# Mutating a minibinder against a bacterial cupin

The target was the bacterial Cupin 2 conserved barrel domain protein.

Target sequence: MKKHNVFDIDGMEMPAGRRTRVMIGSNGAIDGEYFCQGYVVIYPDGSIPMHEHETVETYTILKGSGRMTVDGEVSEVREGDFVYIDSHKEHELVNTGDEDLHMMFVYAPKMVVAHWAEEQAGRV

Starting binder sequence: SLQYRRDKVAAYVKGQERLYEKAKPFMSPANRAEFERAHAFWLRIRANAQGSSEAEIDLFYRKVGEQSLLMNAALQAQ

A model of the two together, with the target as the first chain:
Amino acid sequence: MKKHNVFDIDGMEMPAGRRTRVMIGSNGAIDGEYFCQGYVVIYPDGSIPMHEHETVETYTILKGSGRMTVDGEVSEVREGDFVYIDSHKEHELVNTGDEDLHMMFVYAPKMVVAHWAEEQAGRV
Amino acid sequence: SLQYRRDKVAAYVKGQERLYEKAKPFMSPANRAEFERAHAFWLRIRANAQGSSEAEIDLFYRKVGEQSLLMNAALQAQ
């Protein structure tokens, strides 16, 4: 059994106002197969900026609320919502609330996605 | 798009300010001074993001990325 707690993992504070923790998979706290899974805290007015990748992905809203965009389709999201994002669809999640937004992501297949490095390099 | 990047300037400044408050106790005086210079530049861009050139917006995001990495490094080294 491989086990880690989200709050024992430092993760990375991203320029767009969030802390991203890859828990399982590539560069994760736990090396696993097939998929990657992580935990994101998005601060008020923070975001996961608009991006796309070949992986399919889900976002699960664990606490808080925000605005989700997928290929131009916009929806408000709240605690308990699951969002499925097809391969190569542009997507963004913005914390429109006054409290931290907690979100769990899963994407497949297991790989390193480029958008984190691009954001850090200022190429968002 | 350039317009998308202009629209996000204010949010990125707020994100850097939040990160700085966490990282500041662990940063060298030189790195804090560099952050303050970058921050002054970011506030000028924020004041007129819609009128800023593409080159100025590119520089804004490059400096944000550079400072973010330095601040994350300071937090991880503690």

All structures and binding effects described here came from computation, not measurement.

## Step 1: L19→F

L19, on the binder's first helix, rested against target E13. With L19→F, the design was predicted to be a better binder than the parent sequence. F19 kept that contact, and binder N72 gained one with target M12. The ring may have covered the nonpolar stem of the glutamate more fully. The mutation was carried forward.

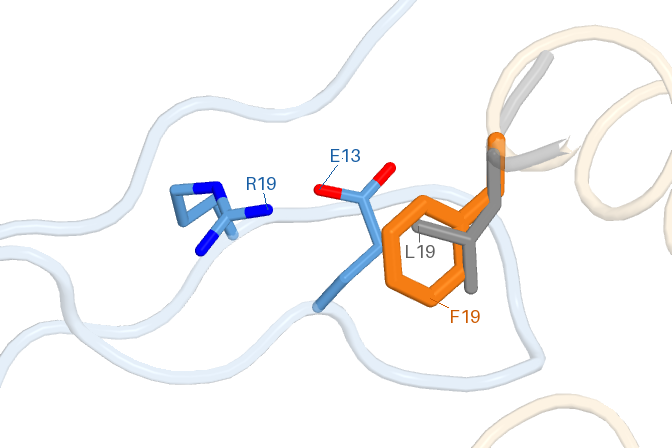
L19→F beside target E13 and R19, with the old side chain gray, the new one orange and target residues blue. Each close-up shows one of several predicted models, with close polar atoms joined by dashes; the discussion ignores those that don't recur across predictions.

## Step 2: F19→K

Lysine replaced the ring lying on target E13. F19→K was predicted to weaken binding greatly, and F19 stayed. The variant could not be placed reliably on the target. Although lysine might have paired with the glutamate, the site probably preferred a hydrophobic partner, and nearby target R19 may have repelled the charge.

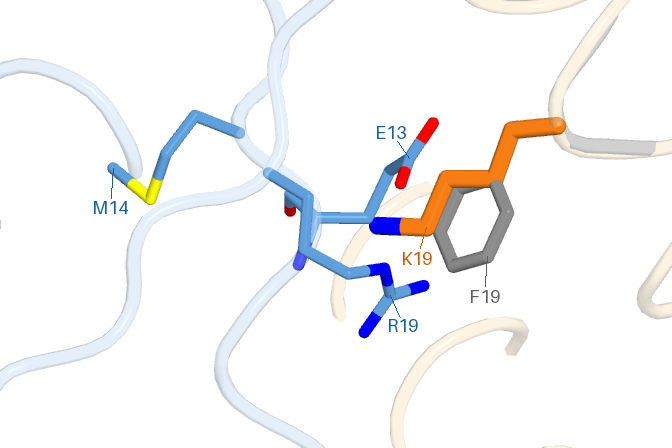
F19→K overlaid on the parent pose, with target E13, M14 and R19.

## Step 3: Y12→M + R18→I + S68→Y + L75→W

Binder Y12 lay against target P15 and A16, and binder R18 against target Y43. On the third helix, S68 hydrogen-bonded to the target's E13 backbone, while L75 grazed target R19. The model indicated severely impaired binding, and the set was discarded. No dependable arrangement emerged. Tyrosine may have been too large for position 68, but no single mutation could be blamed.

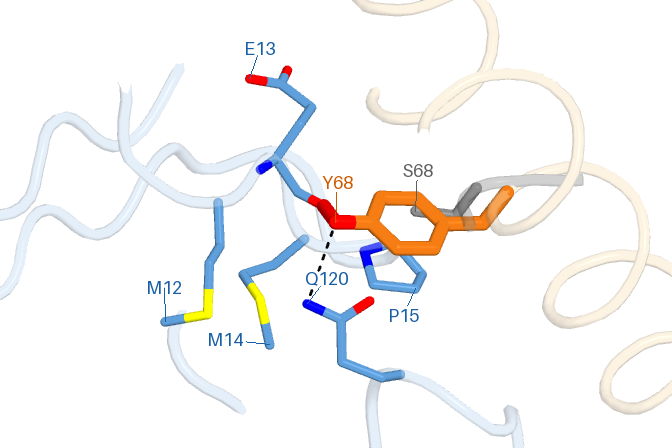
S68→Y with target M12, E13, M14, P15 and Q120.

## Step 4: S68→N

The serine bonded to the target's E13 backbone became asparagine. S68→N gave what was expected to be a far better binder than the parent sequence.

N68 preserved the backbone bond, settled against target P15 and hydrogen-bonded to target Q120. Binder R5 and Q16 also gained bonds to the target backbone, at V124 and P15 respectively. The amide, longer than a hydroxyl and with separate donor and acceptor groups, probably reached partners that serine could not. N68 joined the parent sequence.

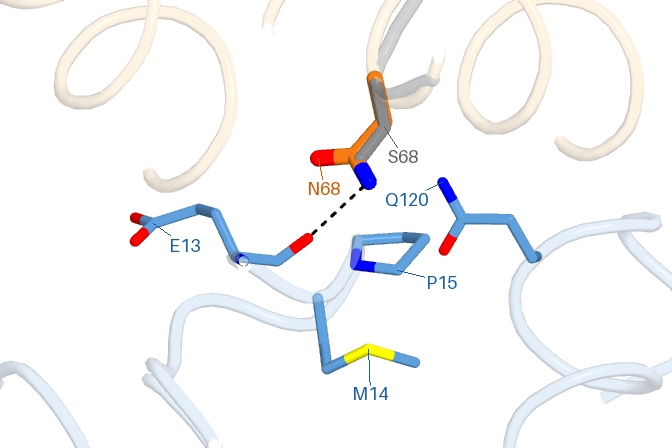
S68→N with target E13, M14, P15 and Q120.

## Step 5: A11→T + R18→T + G65→D + N68→F

Binder A11 and G65 only brushed target D45 and Q120, respectively. R18 met target Y43 and formed a salt bridge with target D100, while N68 engaged target E13, P15 and Q120. These mutations were computed to weaken binding sharply and were dropped. The model found no convincing pose. Losing the hydrogen-bonding amide at position 68 was one plausible cause among several.

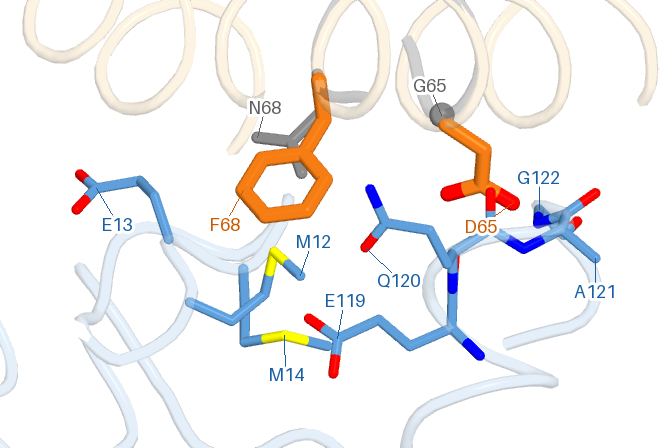
N68→F + G65→D overlaid on the parent pose, near target E13, M14, Q120 and G122.

## Step 6: A11→Q

Binder A11 made only glancing contact with target D45. The model output for A11→Q was impaired binding, so alanine remained. Yet Q11 lay against target D45 and G46 and hydrogen-bonded to the D45 backbone and to target S47. These gains did not explain the result; perhaps immobilizing a flexible side chain and stripping away its water cost more than the bonds returned.

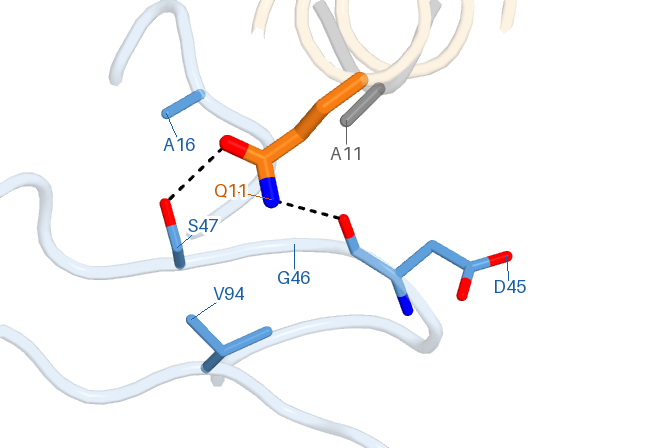
A11→Q with target D45, G46 and S47.

## Step 7: R62→L

Binder R62 sat at the fringe of the interface, just reaching target A121 and G122. R62→L made a far poorer predicted binder than the parent sequence and was rejected. No reliable complex emerged, a result that the arginine's faint contacts left unexplained.

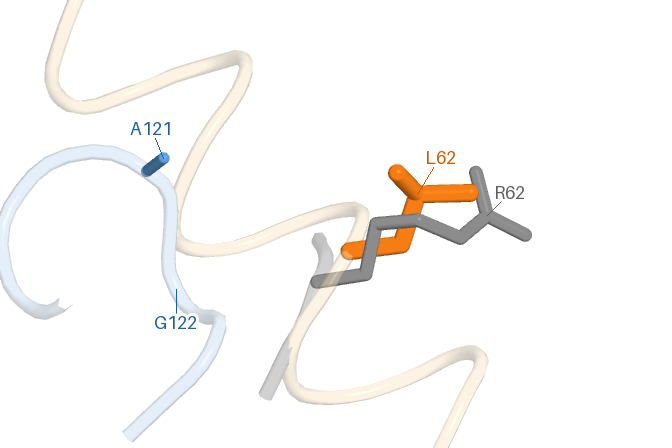
R62→L beside target A121 and G122.

## Step 8: F19→R + Y61→N + N68→Q + Q76→Y

Binder F19 rested on target E13 and Y61 on target G122. N68 linked target E13, P15 and Q120, and Q76 skimmed target G11 and M12. The combination was predicted to weaken binding greatly and was not kept. Its placement was uncertain. A positive charge at position 19 echoed step 2, though the other mutations could also have contributed.

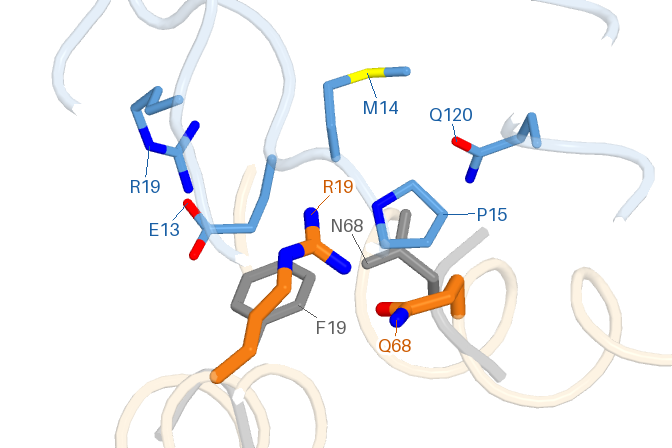
N68→Q + F19→R overlaid on the parent pose, with target E13, P15, R19 and Q120.

## Step 9: G15→N + F19→L + Q67→M + L69→K

Binder G15 scarcely reached target G17, F19 lay on target E13, and L69 leaned on target Q120. Q67 had no lasting contact. The resulting design was predicted to bind better than the parent sequence, and all four mutations were carried forward.

N15 fitted against target A16 and G17 and hydrogen-bonded to the A16 backbone. The restored L19 still met target E13, while M67 and K69 had no steady partners. Binder R18 gained a bond to the target's P44 backbone, and binder K22 gained a salt bridge to target E13 and a bond to target Y43. In exchange, binder R5 lost its backbone bonds to target G122 and V124, and N68 its bond to target Q120. N15 offered a plausible explanation for the gain, but it was never introduced alone.

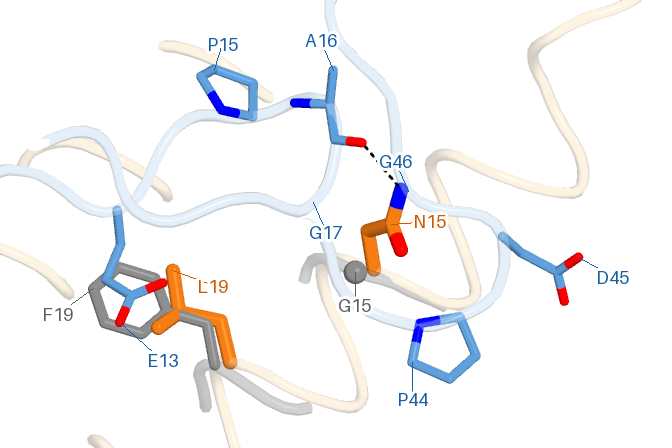
G15→N + F19→L with target E13, A16, G17 and P44.

## Step 10: Y4→W + A11→V + N68→E + N72→Y

Binder Y4 lay against and hydrogen-bonded to target M50 and E92, and A11 grazed target D45. N68 and N72 both bonded to the target's E13 backbone, with N68 also touching target P15 and N72 target M12. The model returned severely impaired binding, and the parent sequence stood.

The binder adopted a different pose. W4 moved to target E13, M14, P15 and Q120, and V11 had no stable contact. E68 formed salt bridges with target R19 and R21, while Y72 reached target F7, D100 and H102. These new contacts apparently could not replace the original anchors.

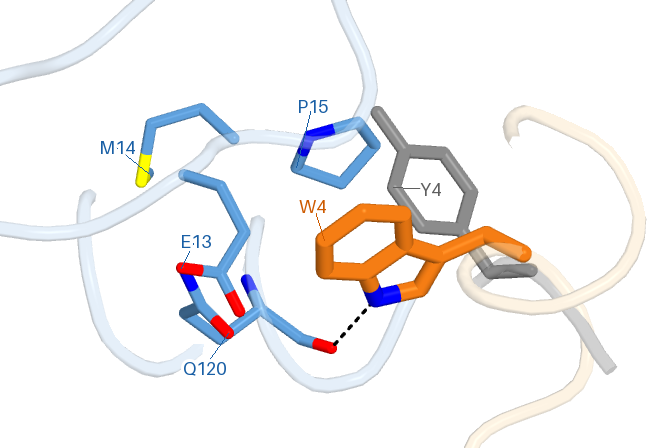
Y4→W with the old binder overlaid on the new pose, near target E13, M14, P15 and Q120.

## Step 11: A11→T

The alanine skirting target D45 became threonine, this time alone. The variant was predicted to be about on par with the parent sequence and was not adopted. T11 likewise only brushed D45. This tolerance suggested that A11→T had not by itself caused the loss in step 5.

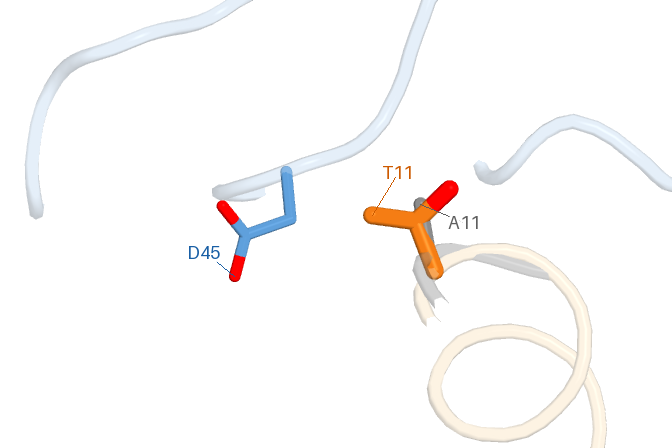
A11→T beside target D45.

## Step 12: R18→L

Binder R18 lay against target Y43 and hydrogen-bonded to the target's P44 backbone. R18→L was computed to weaken binding greatly, so arginine stayed. L18 held no lasting contact, binder K22 lost its salt bridge to target E13, and binder Q76 lost a bond to the target's G11 backbone. Leucine lacked arginine's reach and hydrogen-bond donors, which had probably helped seat the whole binder.

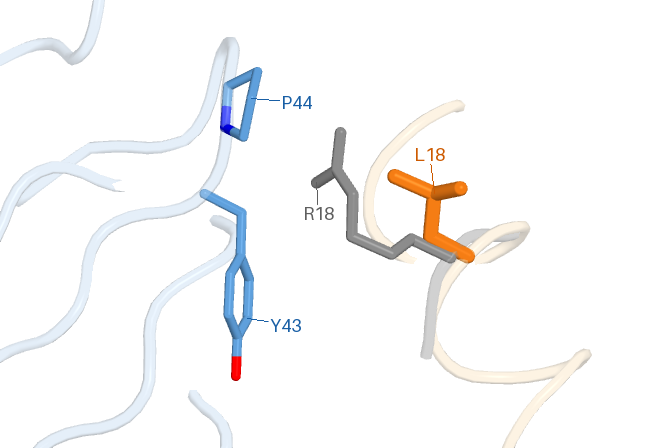
R18→L with target Y43 and P44.

## Step 13: R62→T

Threonine replaced the arginine that lightly touched target A121 and G122. The model output for R62→T was essentially unaltered binding, and the parent sequence was retained. T62 made the same faint contacts. Arginine thus seemed dispensable, and step 7 more likely reflected something about leucine, perhaps its hydrophobicity or shape, than the lost charge.

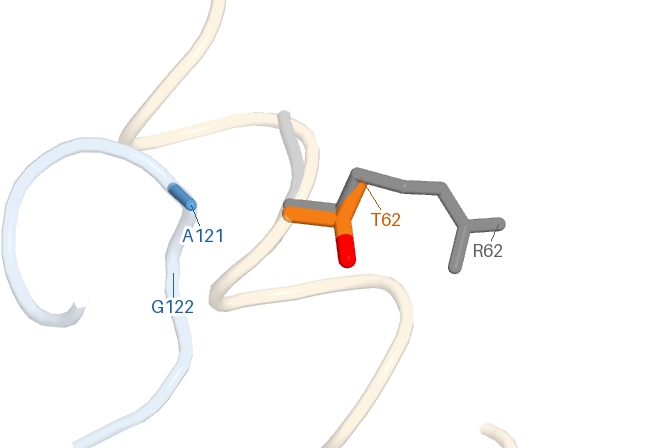
R62→T beside target A121 and G122.

## Step 14: N15→E

Binder N15 nestled against target A16 and G17, bonding to the A16 backbone. With N15→E, the design was expected to be a far poorer binder than the parent sequence and was set aside. No trustworthy pose was found. Glutamate's side chain could not donate a hydrogen bond, and its length and charge may have been hard to accommodate so close to the target backbone.

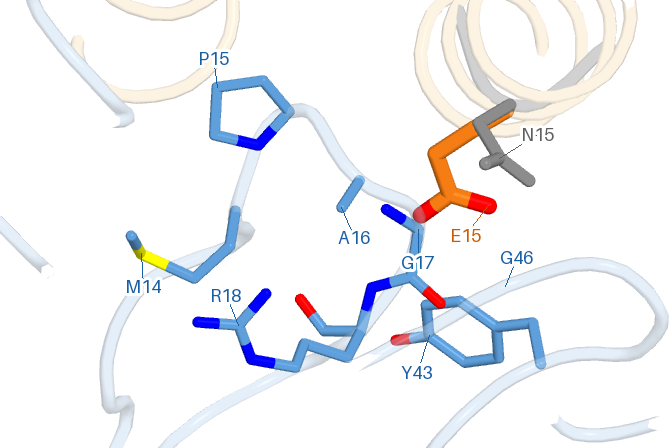
N15→E overlaid on the parent pose, with target P15, A16, G17 and Y43.

## Step 15: Y4→R + N15→F + Q16→P + K22→R

Binder Y4 engaged target M50 and E92, while N15 and Q16 bonded to the target backbone at A16 and P15. K22 paired with target E13 and bonded to target Y43. Together the mutations were predicted to weaken binding sharply, and none was kept.

R4 formed a salt bridge with target E92, and R22 kept the one with target E13. F15 spread over target A16, G17, Y43, D45 and G46 without the backbone bond, P16 made no steady contact, and binder R18 let go of target Y43 and P44. Lost hydrogen bonds and a helix-disrupting proline were both plausible causes.

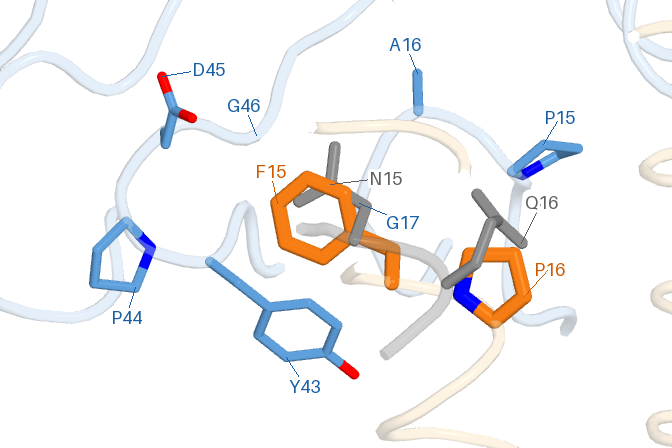
N15→F + Q16→P with target P15, A16, G17, Y43 and D45.

## Step 16: N72→L

Binder N72 touched target M12 and E13 and bonded to the E13 backbone. For N72→L the model indicated impaired binding, and asparagine remained. L72 kept only the packing against E13. Binder N15 shifted its backbone bond from target A16 to P15, and binder R18 traded its bond to target P44 for a salt bridge with target E13. Leucine, though similar in size, probably could not hold the alignment without a hydrogen bond.

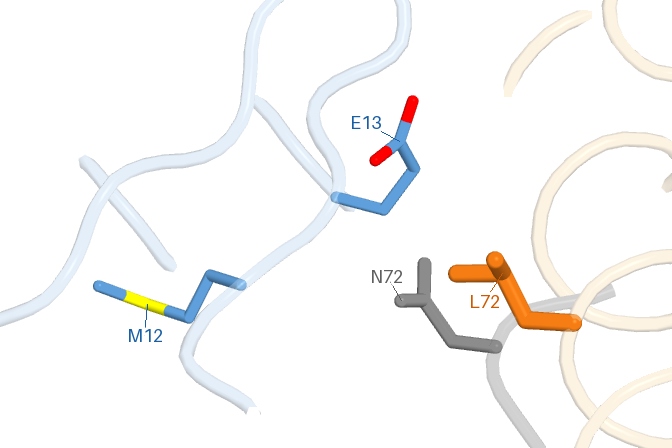
N72→L with target M12 and E13.

## Step 17: K14→S + Y61→M + G65→R + N72→D

Binder K14 formed a salt bridge with target D45, and Y61 rested on target G122 and V124. G65 grazed target Q120, and N72 held target M12 and E13. This variant was modelled as a far poorer binder than the parent sequence and was discarded.

S14 hardly reached target D45, and M61 had no steady partner. R65 met target P15 and bonded to the target's G122 backbone. D72 kept the E13 backbone bond and added a salt bridge to target R19, but binder K22 lost target E13 and Y43. The losses seemingly outweighed the gains, though their shares could not be separated.

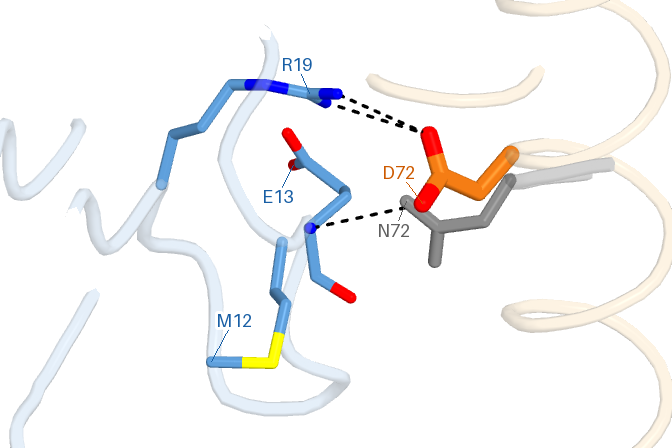
N72→D with target M12, E13 and R19.

## The resulting design

The best design came from step 9 and was predicted to bind far better than the start, with a confidently modelled interface. It carried G15→N + Q67→M + S68→N + L69→K, position 19 having returned to leucine.

Final binder sequence: SLQYRRDKVAAYVKNQERLYEKAKPFMSPANRAEFERAHAFWLRIRANAQGSSEAEIDLFYRKVGEMNKLMNAALQAQ

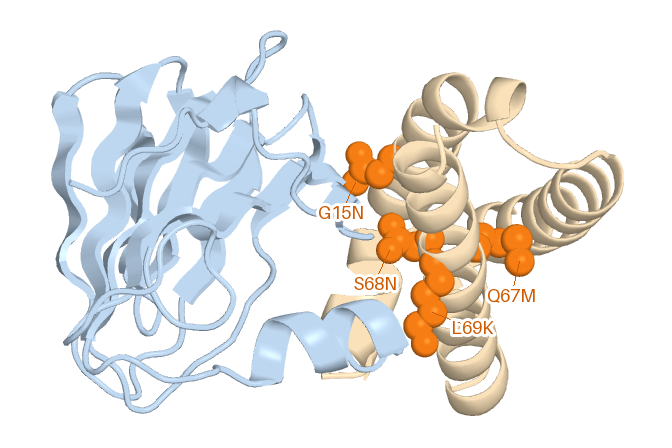
The whole final complex, with the target pale blue, the binder pale orange and side chains that differ from the start as orange spheres.

## What this target wanted from a binder

The predictions favored compact, neutral amides that hydrogen-bonded to the target's exposed backbone from G11 to A16. Asparagine served at binder positions 15, 68 and 72, with the clearest gain at 68, and binder Q16 and Q76 bonded along the same stretch.

Around these, the predictions favored arginine at binder position 18, reaching target Y43 and P44, and a hydrophobic residue at 19, where phenylalanine beat leucine in the only direct comparison. Binder tyrosines 4, 12 and 61 supplied packing, and lysines 8, 14 and 22 paired with target E92, D45 and E13, although none of these was tested alone.

The predictions argued against lysine at binder position 19, glutamate at 15, glutamine at 11, and leucine at 18, 62 or 72, while tolerating threonine at 11 and 62. Larger residues at 68 and proline in the first helix looked unfavorable too, but appeared only in combinations. Overall, the predictions favored preserving the hydrogen bonds to the target backbone over adding contacts at their expense.